Researcher: The target is a TetR family transcriptional regulator from Mycobacteriaceae: MSARPEPQAAGTRRSQSRPARTTKLSREAIVNAALTFLDREGWDALTINALANQLGTKGPSLYNHVDSLDDLRRTVRMRVIDDIIEMLNTVGAGRTRDDAVSVMASAYRSYAHHHPGRYSAFTRMPFGGTTPSTRLPPERPPDP

The starting antibody Fv, numbered sequentially along each chain, is: VH: EVQLVESGGGLVKPGGSLKLSCAASGFTFSKYLMSWVRQTPEKRLEWVAMITKKGGGKYYPDSVKGRFTISRDNAKNTLYLQMSSLRSEDTAMYYCARDPLDIGLDYWGQGTLVTVSA VL: DIQMTQSPASQSASLGESVTITCLASQTINKWVAWYQQKPGKSPQLLIYAADQLADGVPSRFSGSGSGTKFSFKISSLQAEDFVSYYCQQDLIEVYTFGGGTKLEIK

The two are predicted to dock like this:
Amino acid sequence: MSARPEPQAAGTRRSQSRPARTTKLSREAIVNAALTFLDREGWDALTINALANQLGTKGPSLYNHVDSLDDLRRTVRMRVIDDIIEMLNTVGAGRTRDDAVSVMASAYRSYAHHHPGRYSAFTRMPFGGTTPSTRLPPERPPDP
Amino acid sequence: EVQLVESGGGLVKPGGSLKLSCAASGFTFSKYLMSWVRQTPEKRLEWVAMITKKGGGKYYPDSVKGRFTISRDNAKNTLYLQMSSLRSEDTAMYYCARDPLDIGLDYWGQGTLVTVSA
Amino acid sequence: DIQMTQSPASQSASLGESVTITCLASQTINKWVAWYQQKPGKSPQLLIYAADQLADGVPSRFSGSGSGTKFSFKISSLQAEDFVSYYCQQDLIEVYTFGGGTKLEIK
């Protein structure tokens, strides 16, 4: 459900004529909504339509910001990877190597405990690359 | 001015194949989702395919899934529909249509006729 | 699939009158309905989207309303060029579906 009707802001049109500037549909908003979705429903339930429901919009509208379910999943996975790396760098900063490894292992286990759905996105498939573009799929133009 | 021009229609026997083309001009083709919609002799409108901006997503109703393949060449501003295993019920005028964000199918071509007859 | 039941299939009216065409969705589609006009021998043209938004260049005598499962399309003060066919369409999910159409005829 996209723009919720404005209660009698009578005569106020829709079409996000005046979006609240806080929840505009964007690639970033879609990824953030997907992280929340993963916490609640898990990785296997992630579909374009389910995420659109959570965002209050229609499924086709998401395609203006992502090119496919695979594109969405890849983007979300990269975001989870980036978030984990940032967390590990933060907790390990300024420590000796052995202490950093210990703290990072604890943070990693804590993350998996508190975000099992996001953790599944990270571990779901054999994932060699840790950077977003390391294993870009070969179907960049999906020709018939 | 937005223009969509279909071509490639014709008479084909059941079981045959045909590839439709749609030439787009007057807008940045790669920024729009595109659809194929057909109109039967009974004047019913049926959506038959949609493709995302970069071609990563392709979607079909069950009636044509497995038989039709939508594709696009953004360098040539051209949309395609490969039809195979054609049946008499596939006889229709085939339109390509532009599908912008949150607006319906806002521009349609003039159509190309496909007739499937023994 | 979401089915769109459009009624009536045909309707007669006189110049200057108003008509209303209805579409019923088989499940809630919020406001995600579009309305198209089709003149004989031409392709459909978008008139209304998101239930009540006029497409660019569409005269204000055309209007739409509704939400959930019931949607209405109204033409006020019918003009000669309005006696053509009209279709509703849901675009909530990617298996788009159309109503069966309404042919509007001059009395």
């Amino acid at each position: 459900m996209s723009a919720r009707p404005e209660p009698q802001a009578a005569g106020t049109r829709r079409s996000q004529s005046r979006p609240a500037r806080t929840t505009k549909l964007s690639r970033e908003a879609i990824v953030n909504a997907a992280l929340t979705f993963l916490d609640r429903e898990g990785w296997d339930a992630l579909t374009i339509n389910a995420l659109a429901n959570q965002l209050g919009t229609k499924g086709p509208s998401l395609y203006n910001h992502v090119d496919s379910l695979d594109d969405l999943r890849r983007t979300v996975r990269m975001r989870v990877i980036d978030d984990i790396i940032e967390m590990l760098n933060t907790v390990g900063a300024g420590r000796t190597r052995d202490d950093a490894v210990s703290v990072m292992a604890s943070a990693y286990r804590s993350y998996a405990h508190h975000h099992p759905g996001r953790y599944s996105a990270f571990t779901r498939m054999p994932f060699g690359g840790t950077t977003p573009s390391t294993r870009l799929p070969p179907e960049r133009p999906p020709d018939p | 001015e937005v223009q969509l021009v279909e071509s490639g229609g014709g008479l084909v026997k059941p079981g045959g194949s045909l590839k439709l083309s749609c030439a787009a001009s007057g807008f940045t083709f790669s920024k729009y989702l595109m659809s194929w919609v057909r109109q039967t002799p009974e004047k019913r409108l049926e959506w038959v395919a949609m493709i995302t901006k970069k071609g990563g997503g392709k979607y079909y109703p069950d009636s044509v899934k497995g038989r039709f393949t939508i594709s696009r060449d953004n360098a040539k501003n051209t949309l395609y529909l490969q039809m195979s295993s054609l049946r008499s019920e596939d006889t229709a005028m085939y339109y390509c249509a532009r599908d912008p964000l949150d607006i319906g199918l806002d521009y349609w071509g003039q159509g190309t006729l496909v007739t499937v007859s023994a | 699939d979401i089915q769109m039941t459009q009624s009536p299939a045909s309707q007669s009216a006189s110049l200057g009158e108003s008509v209303t065409i209805t579409c019923l969705a088989s499940q809630t589609i919020n406001k995600w309905v579009a309305w198209y006009q089709q003149k004989p021998g031409k392709s459909p043209q978008l008139l209304i989207y998101a239930a009540d938004q006029l497409a660019d260049g569409v005269p204000s005598r055309f209007s739409g309303s509704g939400s959930g499962t019931k949607f209405s399309f109204k033409i006020s003060s019918l003009q000669a060029e309005d006696f053509v066919s009209y279709y509703c369409q849901q675009d909530l999910i990617e298996v788009y579906t159309f109503g069966g159409g309404t042919k509007l005829e001059i009395k």

Modeller: Nothing here is measured; all structures and effects on binding are computed predictions.

Researcher: What do heavy-chain T52H in CDR-H2 and light-chain I93Y in CDR-L3 do together?

Modeller: Predicted affinity falls. Heavy-chain T52 rests against target Y63 and hydrogen-bonds to the backbone and side chain of target D67, while light-chain I93 only grazes target N49 and P60. Histidine may crowd the threonine's site, but the design has no reliable pose, and neither substitution can be blamed alone.

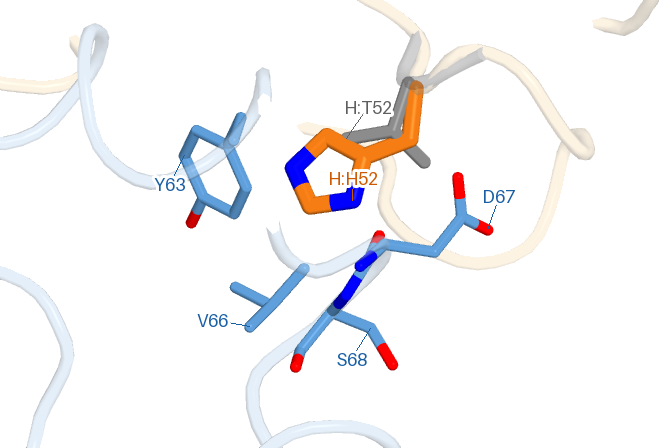
Heavy-chain T52H laid onto the parent pose near target Y63 and D67, with the old side chain gray, the new one orange and target residues blue. Only one of the repeated predictions is pictured each time, with dashes for its possible hydrogen bonds; the discussion ignores those that don't recur across predictions.

Researcher: What about heavy-chain T52S with G56N, in the same loop?

Modeller: The pair is expected to reduce affinity. Both original residues hydrogen-bond to target D67, heavy-chain G56 through its backbone. Losing threonine's methyl group or glycine's flexibility could disturb that arrangement, though the new geometry is uncertain.

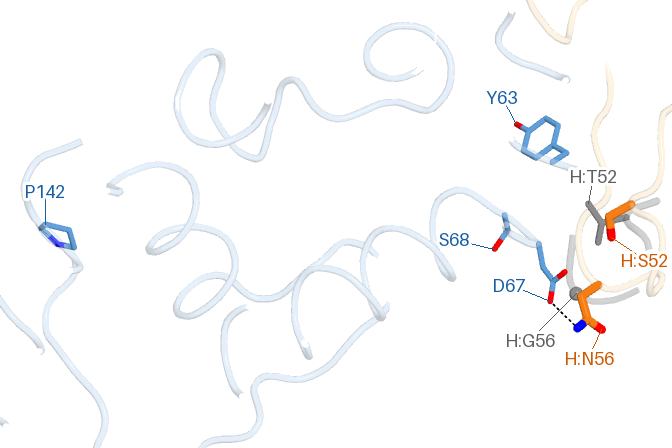
Heavy-chain T52S and G56N near target Y63, D67 and S68.

Researcher: And light-chain N30Y, in CDR-L1?

Modeller: Predicted affinity is about the same. Neither side chain touches the target consistently. The pose shifts and light-chain W32 meets target S17 without evident benefit, so the parent sequence stays.

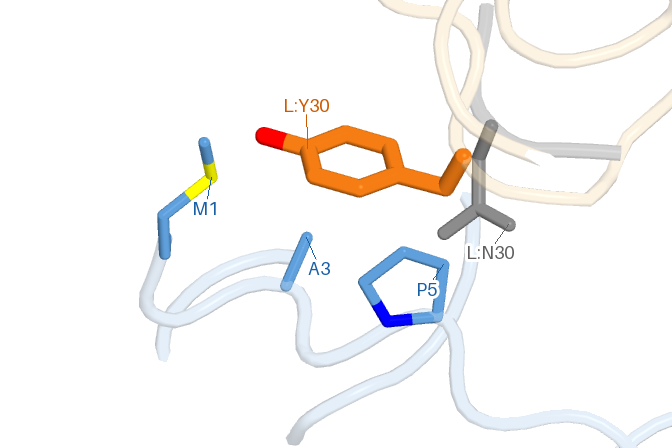
Light-chain N30Y with target M1, A3 and P5.

Researcher: How does heavy-chain G57K in CDR-H2 fare?

Modeller: It is predicted to impair binding. The glycine's backbone hydrogen-bonds to the backbone of target D67. No dependable pose emerges with lysine; perhaps the turn needs a conformation that glycine adopts more easily.

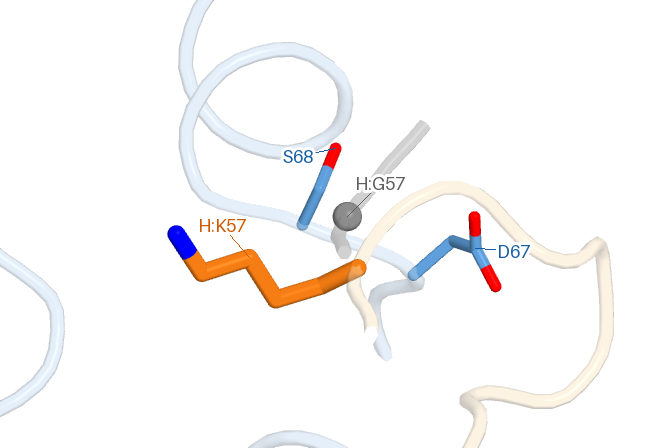
Heavy-chain G57K beside target D67 and S68.

Researcher: What comes of light-chain Q53N, in CDR-L2?

Modeller: Predicted affinity hardly moves, and the substitution is not kept. Glutamine only brushes target R14 and S15, and the shorter asparagine makes no lasting contact. In the shifted pose, heavy-chain K53 adds a hydrogen bond to target N64, with no net gain.

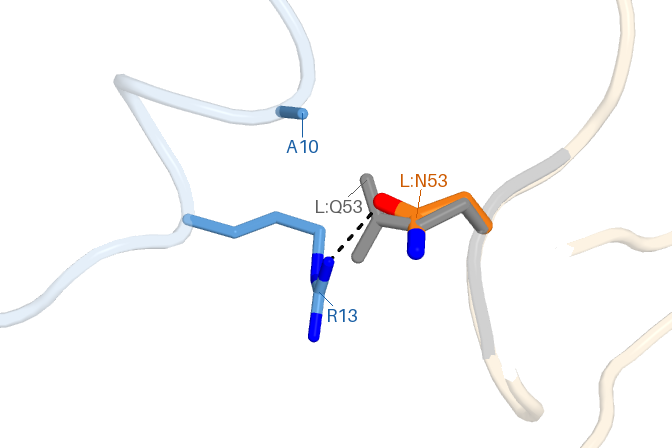
Light-chain Q53N near target A10 and R13, with the old binder laid onto the new pose.

Researcher: What about heavy-chain K53R, in CDR-H2?

Modeller: Predicted affinity falls. The lysine lies against target N64 and hydrogen-bonds to that residue's backbone, while its own backbone bonds to target D67. Arginine keeps the charge, so its broader tip may be what fits poorly, but there is no trustworthy pose to confirm this.

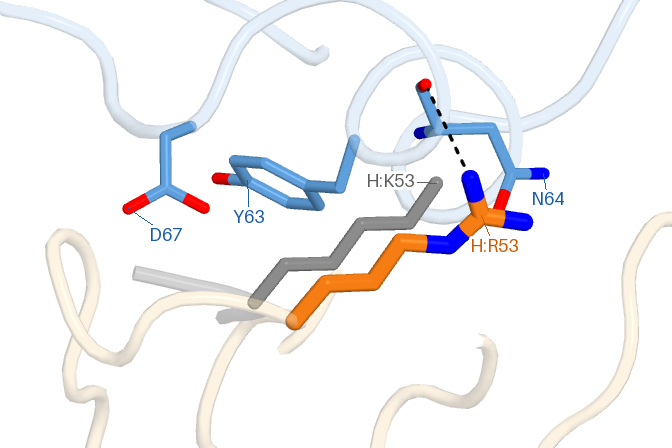
Heavy-chain K53R with target Y63, N64 and D67.

Researcher: And light-chain D91S, in CDR-L3?

Modeller: That is expected to reduce affinity. The aspartate forms a salt bridge with target K58, which neutral serine cannot do. The design cannot be placed with confidence, but the missing charge pair is a likely cause.

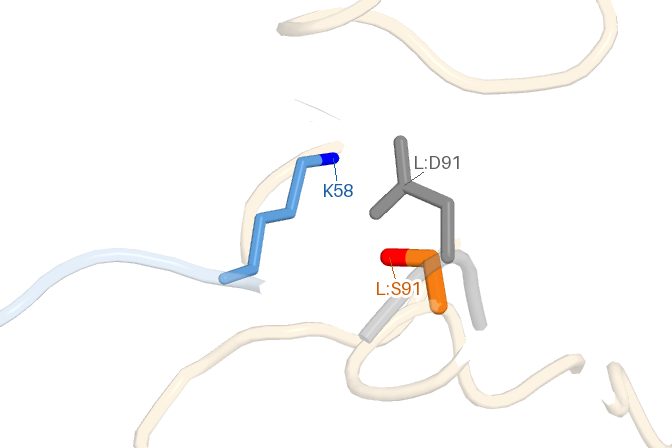
Light-chain D91S beside target K58.

Researcher: What happens with heavy-chain P100G, in CDR-H3?

Modeller: Predicted affinity rises, and this becomes the parent sequence. Proline only skims target N64, and glycine has no stable contact, so the effect seems indirect. As the pose shifts, heavy-chain K53 gains a hydrogen bond to target N64, light-chain W32 meets target T57, and light-chain I93 settles against target N49, while heavy-chain L101 leaves target S61. Removing proline's rigid ring may let the loop reseat.

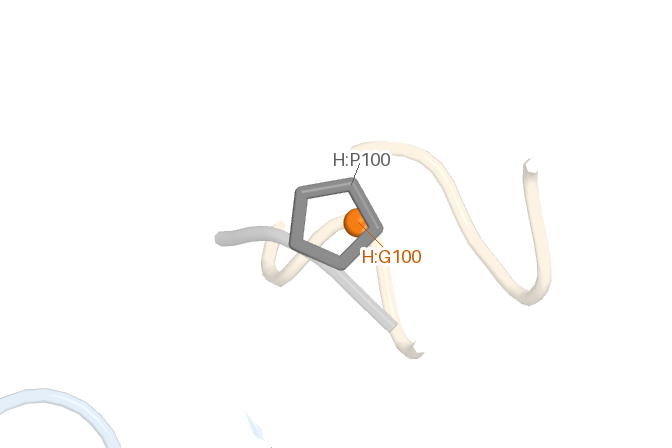
Heavy-chain P100G, with no target residue close enough to draw.

Researcher: And heavy-chain D102R, further along that loop?

Modeller: It is predicted to impair binding. Aspartate hydrogen-bonds to target S61, whereas arginine, in a shifted pose, finds no steady partner. A long, positive side chain is probably a poor replacement for a short hydrogen-bond acceptor.

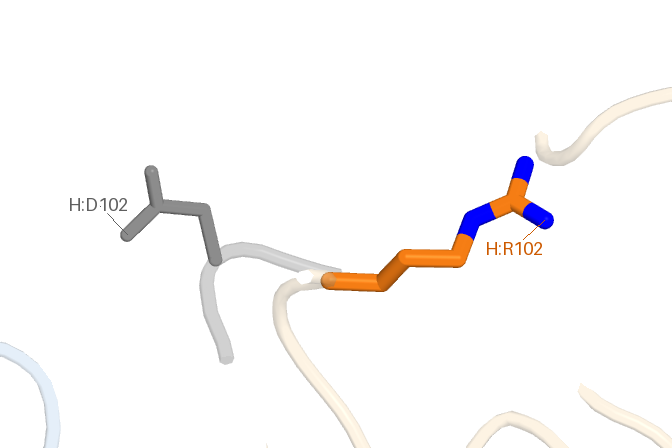
Heavy-chain D102R, with the old binder laid onto the new pose and no target residue close enough to draw.

Researcher: What about heavy-chain D102S with light-chain E94Q, in CDR-L3?

Modeller: Predicted affinity falls sharply. In the parent sequence, heavy-chain D102 bonds to target S61, and light-chain E94 lightly touches target N49 and Y63. Both substitutions remove a negative charge, but without a credible pose the contacts do not explain the size of the drop.

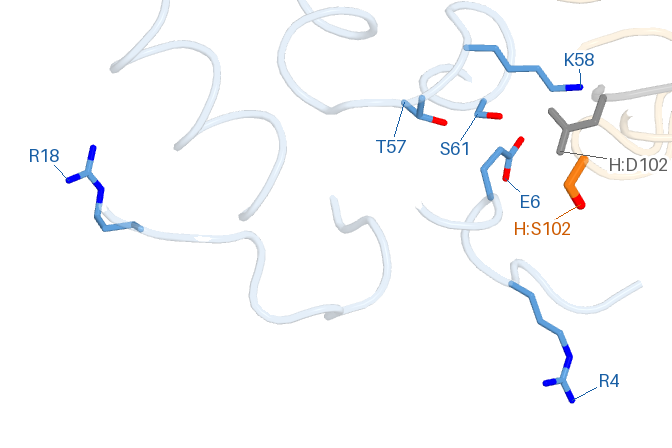
Heavy-chain D102S with target residues including T57, K58 and S61.

Researcher: And heavy-chain K53S together with D102A?

Modeller: They are expected to reduce affinity greatly. Serine lacks lysine's reach along target N64, and alanine's side chain cannot hydrogen-bond to target S61. Two loops may lose their hold at once, though the pose is unresolved and the effects cannot be separated.

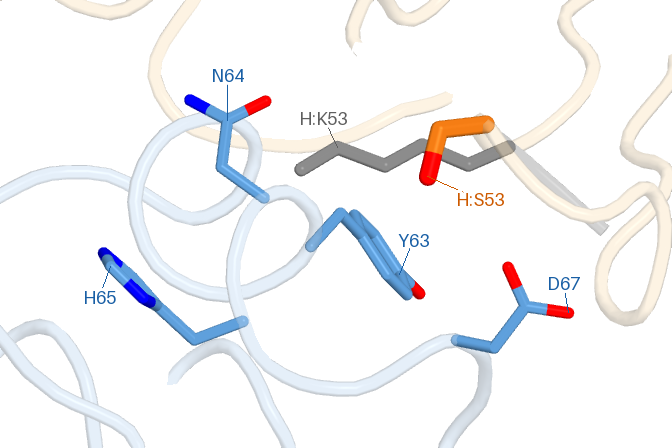
Heavy-chain K53S near target Y63, N64, H65 and D67.

Researcher: What does heavy-chain D102S do alone?

Modeller: Predicted affinity falls. Serine loses the hydrogen bond and only grazes target K58 and S61. The drop is smaller than when it is paired with light-chain E94Q, suggesting that substitution adds to the harm there.

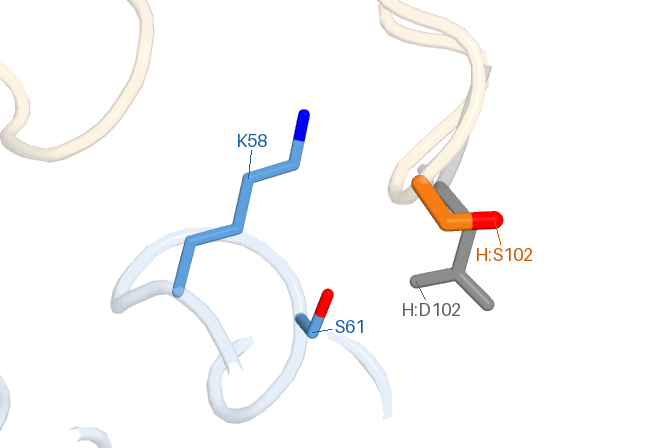
Heavy-chain D102S near target K58 and S61, with the old binder laid onto the new pose.

Researcher: And heavy-chain D102T?

Modeller: This too is predicted to impair binding. Threonine makes only glancing contact with target K58 and S61. A hydroxyl apparently cannot replace the carboxylate, which bonds to target S61 and may also suit the positive charge of target K58.

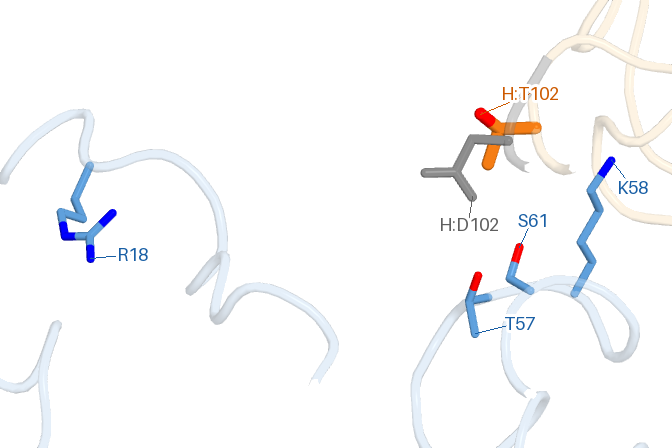
Heavy-chain D102T with target R18, T57, K58 and S61.

Researcher: How about heavy-chain G56A, in CDR-H2?

Modeller: Predicted affinity is essentially unchanged, so glycine stays. Alanine preserves the backbone hydrogen bond to target D67 and adds some packing against it. A methyl group seems to fit without helping.

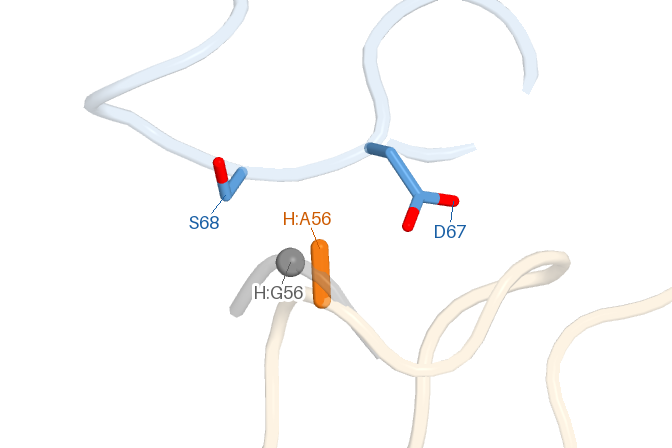
Heavy-chain G56A beside target D67 and S68.

Researcher: What does heavy-chain T52S do by itself?

Modeller: It is expected to reduce affinity. Serine keeps the hydrogen bonds and packing with target D67 but loses contact with target Y63. That points to threonine's methyl group as a useful nonpolar contact with the tyrosine.

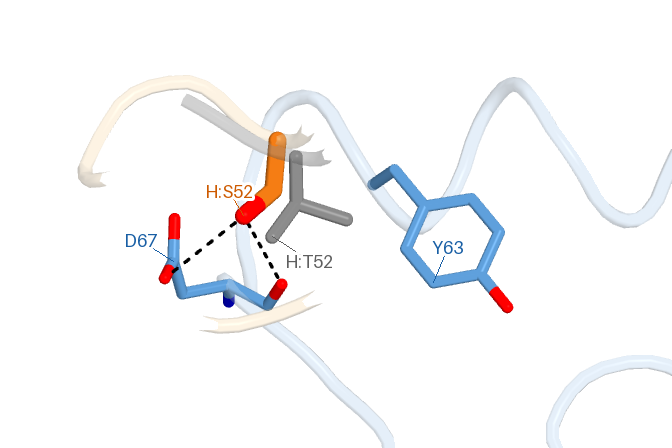
Heavy-chain T52S with target Y63 and D67.

Researcher: What about heavy-chain Y59F in CDR-H2 with heavy-chain L101G in CDR-H3?

Modeller: Predicted affinity rises greatly, and both enter the parent sequence. Phenylalanine gives up the hydrogen bond to target Y63 but still lies against it. Glycine loses leucine's packing with target N64 and keeps the backbone bond to target K58. The pose shifts, and the backbones of heavy-chain G100 and D102 now bond to target N64 and K58, respectively, while heavy-chain K53 loses its added bond to target N64. A slimmer, more flexible CDR-H3 may bring its backbone closer, but neither substitution appears alone, so the credit belongs to the pair.

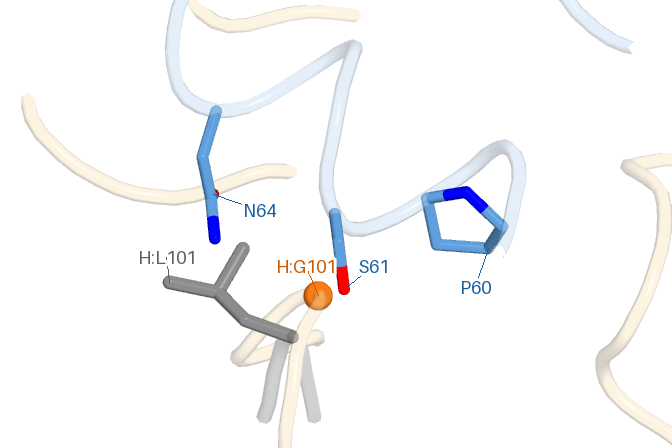
Heavy-chain L101G near target P60, S61 and N64.

Researcher: And light-chain I93T, in CDR-L3?

Modeller: It is predicted to improve binding and is kept. Threonine still rests against target N49, and neighbouring light-chain E94 now hydrogen-bonds to that asparagine and contacts target Y63. The smaller, polar side chain may give the glutamate room to engage.

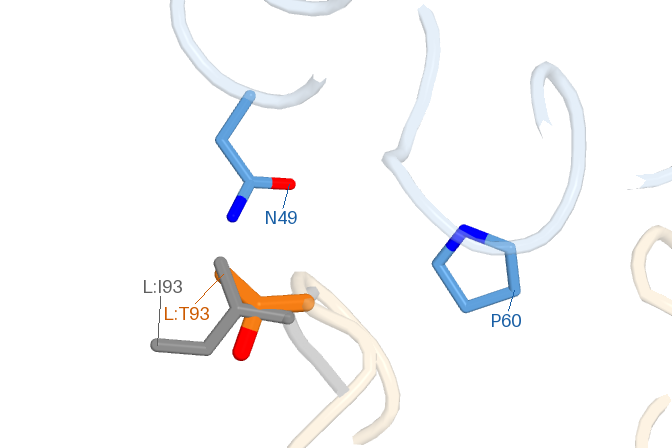
Light-chain I93T beside target N49 and P60.

Researcher: Which design is best overall?

Modeller: The one carrying heavy-chain Y59F, P100G and L101G with light-chain I93T. Its predicted affinity is far above the starting design's, and its interface is modelled with confidence: VH: EVQLVESGGGLVKPGGSLKLSCAASGFTFSKYLMSWVRQTPEKRLEWVAMITKKGGGKFYPDSVKGRFTISRDNAKNTLYLQMSSLRSEDTAMYYCARDGGDIGLDYWGQGTLVTVSA VL: DIQMTQSPASQSASLGESVTITCLASQTINKWVAWYQQKPGKSPQLLIYAADQLADGVPSRFSGSGSGTKFSFKISSLQAEDFVSYYCQQDLTEVYTFGGGTKLEIK

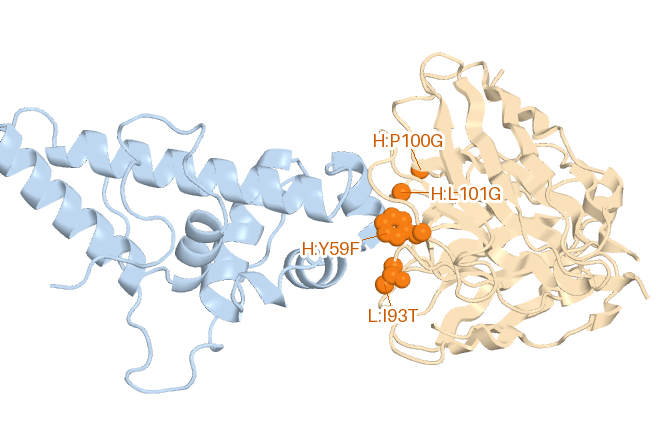
The final complex, with the target pale blue, the binder pale orange and the side chains that differ from the start as orange spheres.

Researcher: What does this target want from a binder?

Modeller: The predictions favor a CDR-H2 that surrounds target D67 with backbone hydrogen bonds from heavy-chain positions 53 to 57. On the heavy chain, that goes with threonine at 52, lysine at 53, glycine or alanine at 56 and glycine at 57. Target Y63 takes nonpolar contact from heavy-chain L33, T52 and F59.

They also favor aspartates at light-chain 91, for target K58, and heavy-chain 102, for target S61. Glycines at heavy-chain 100 and 101 accompany backbone bonds to target N64 and K58, although the second comes only alongside heavy-chain Y59F. Light-chain aromatics W32 and Y96 cover target T57, K58 and P60, while polar light-chain T93 and E94 engage target N49.

They argue against removing either aspartate, restoring proline at heavy-chain 100, or putting lysine at heavy-chain 57. Even conservative substitutions in CDR-H2, such as heavy-chain T52S and K53R, are expected to reduce affinity.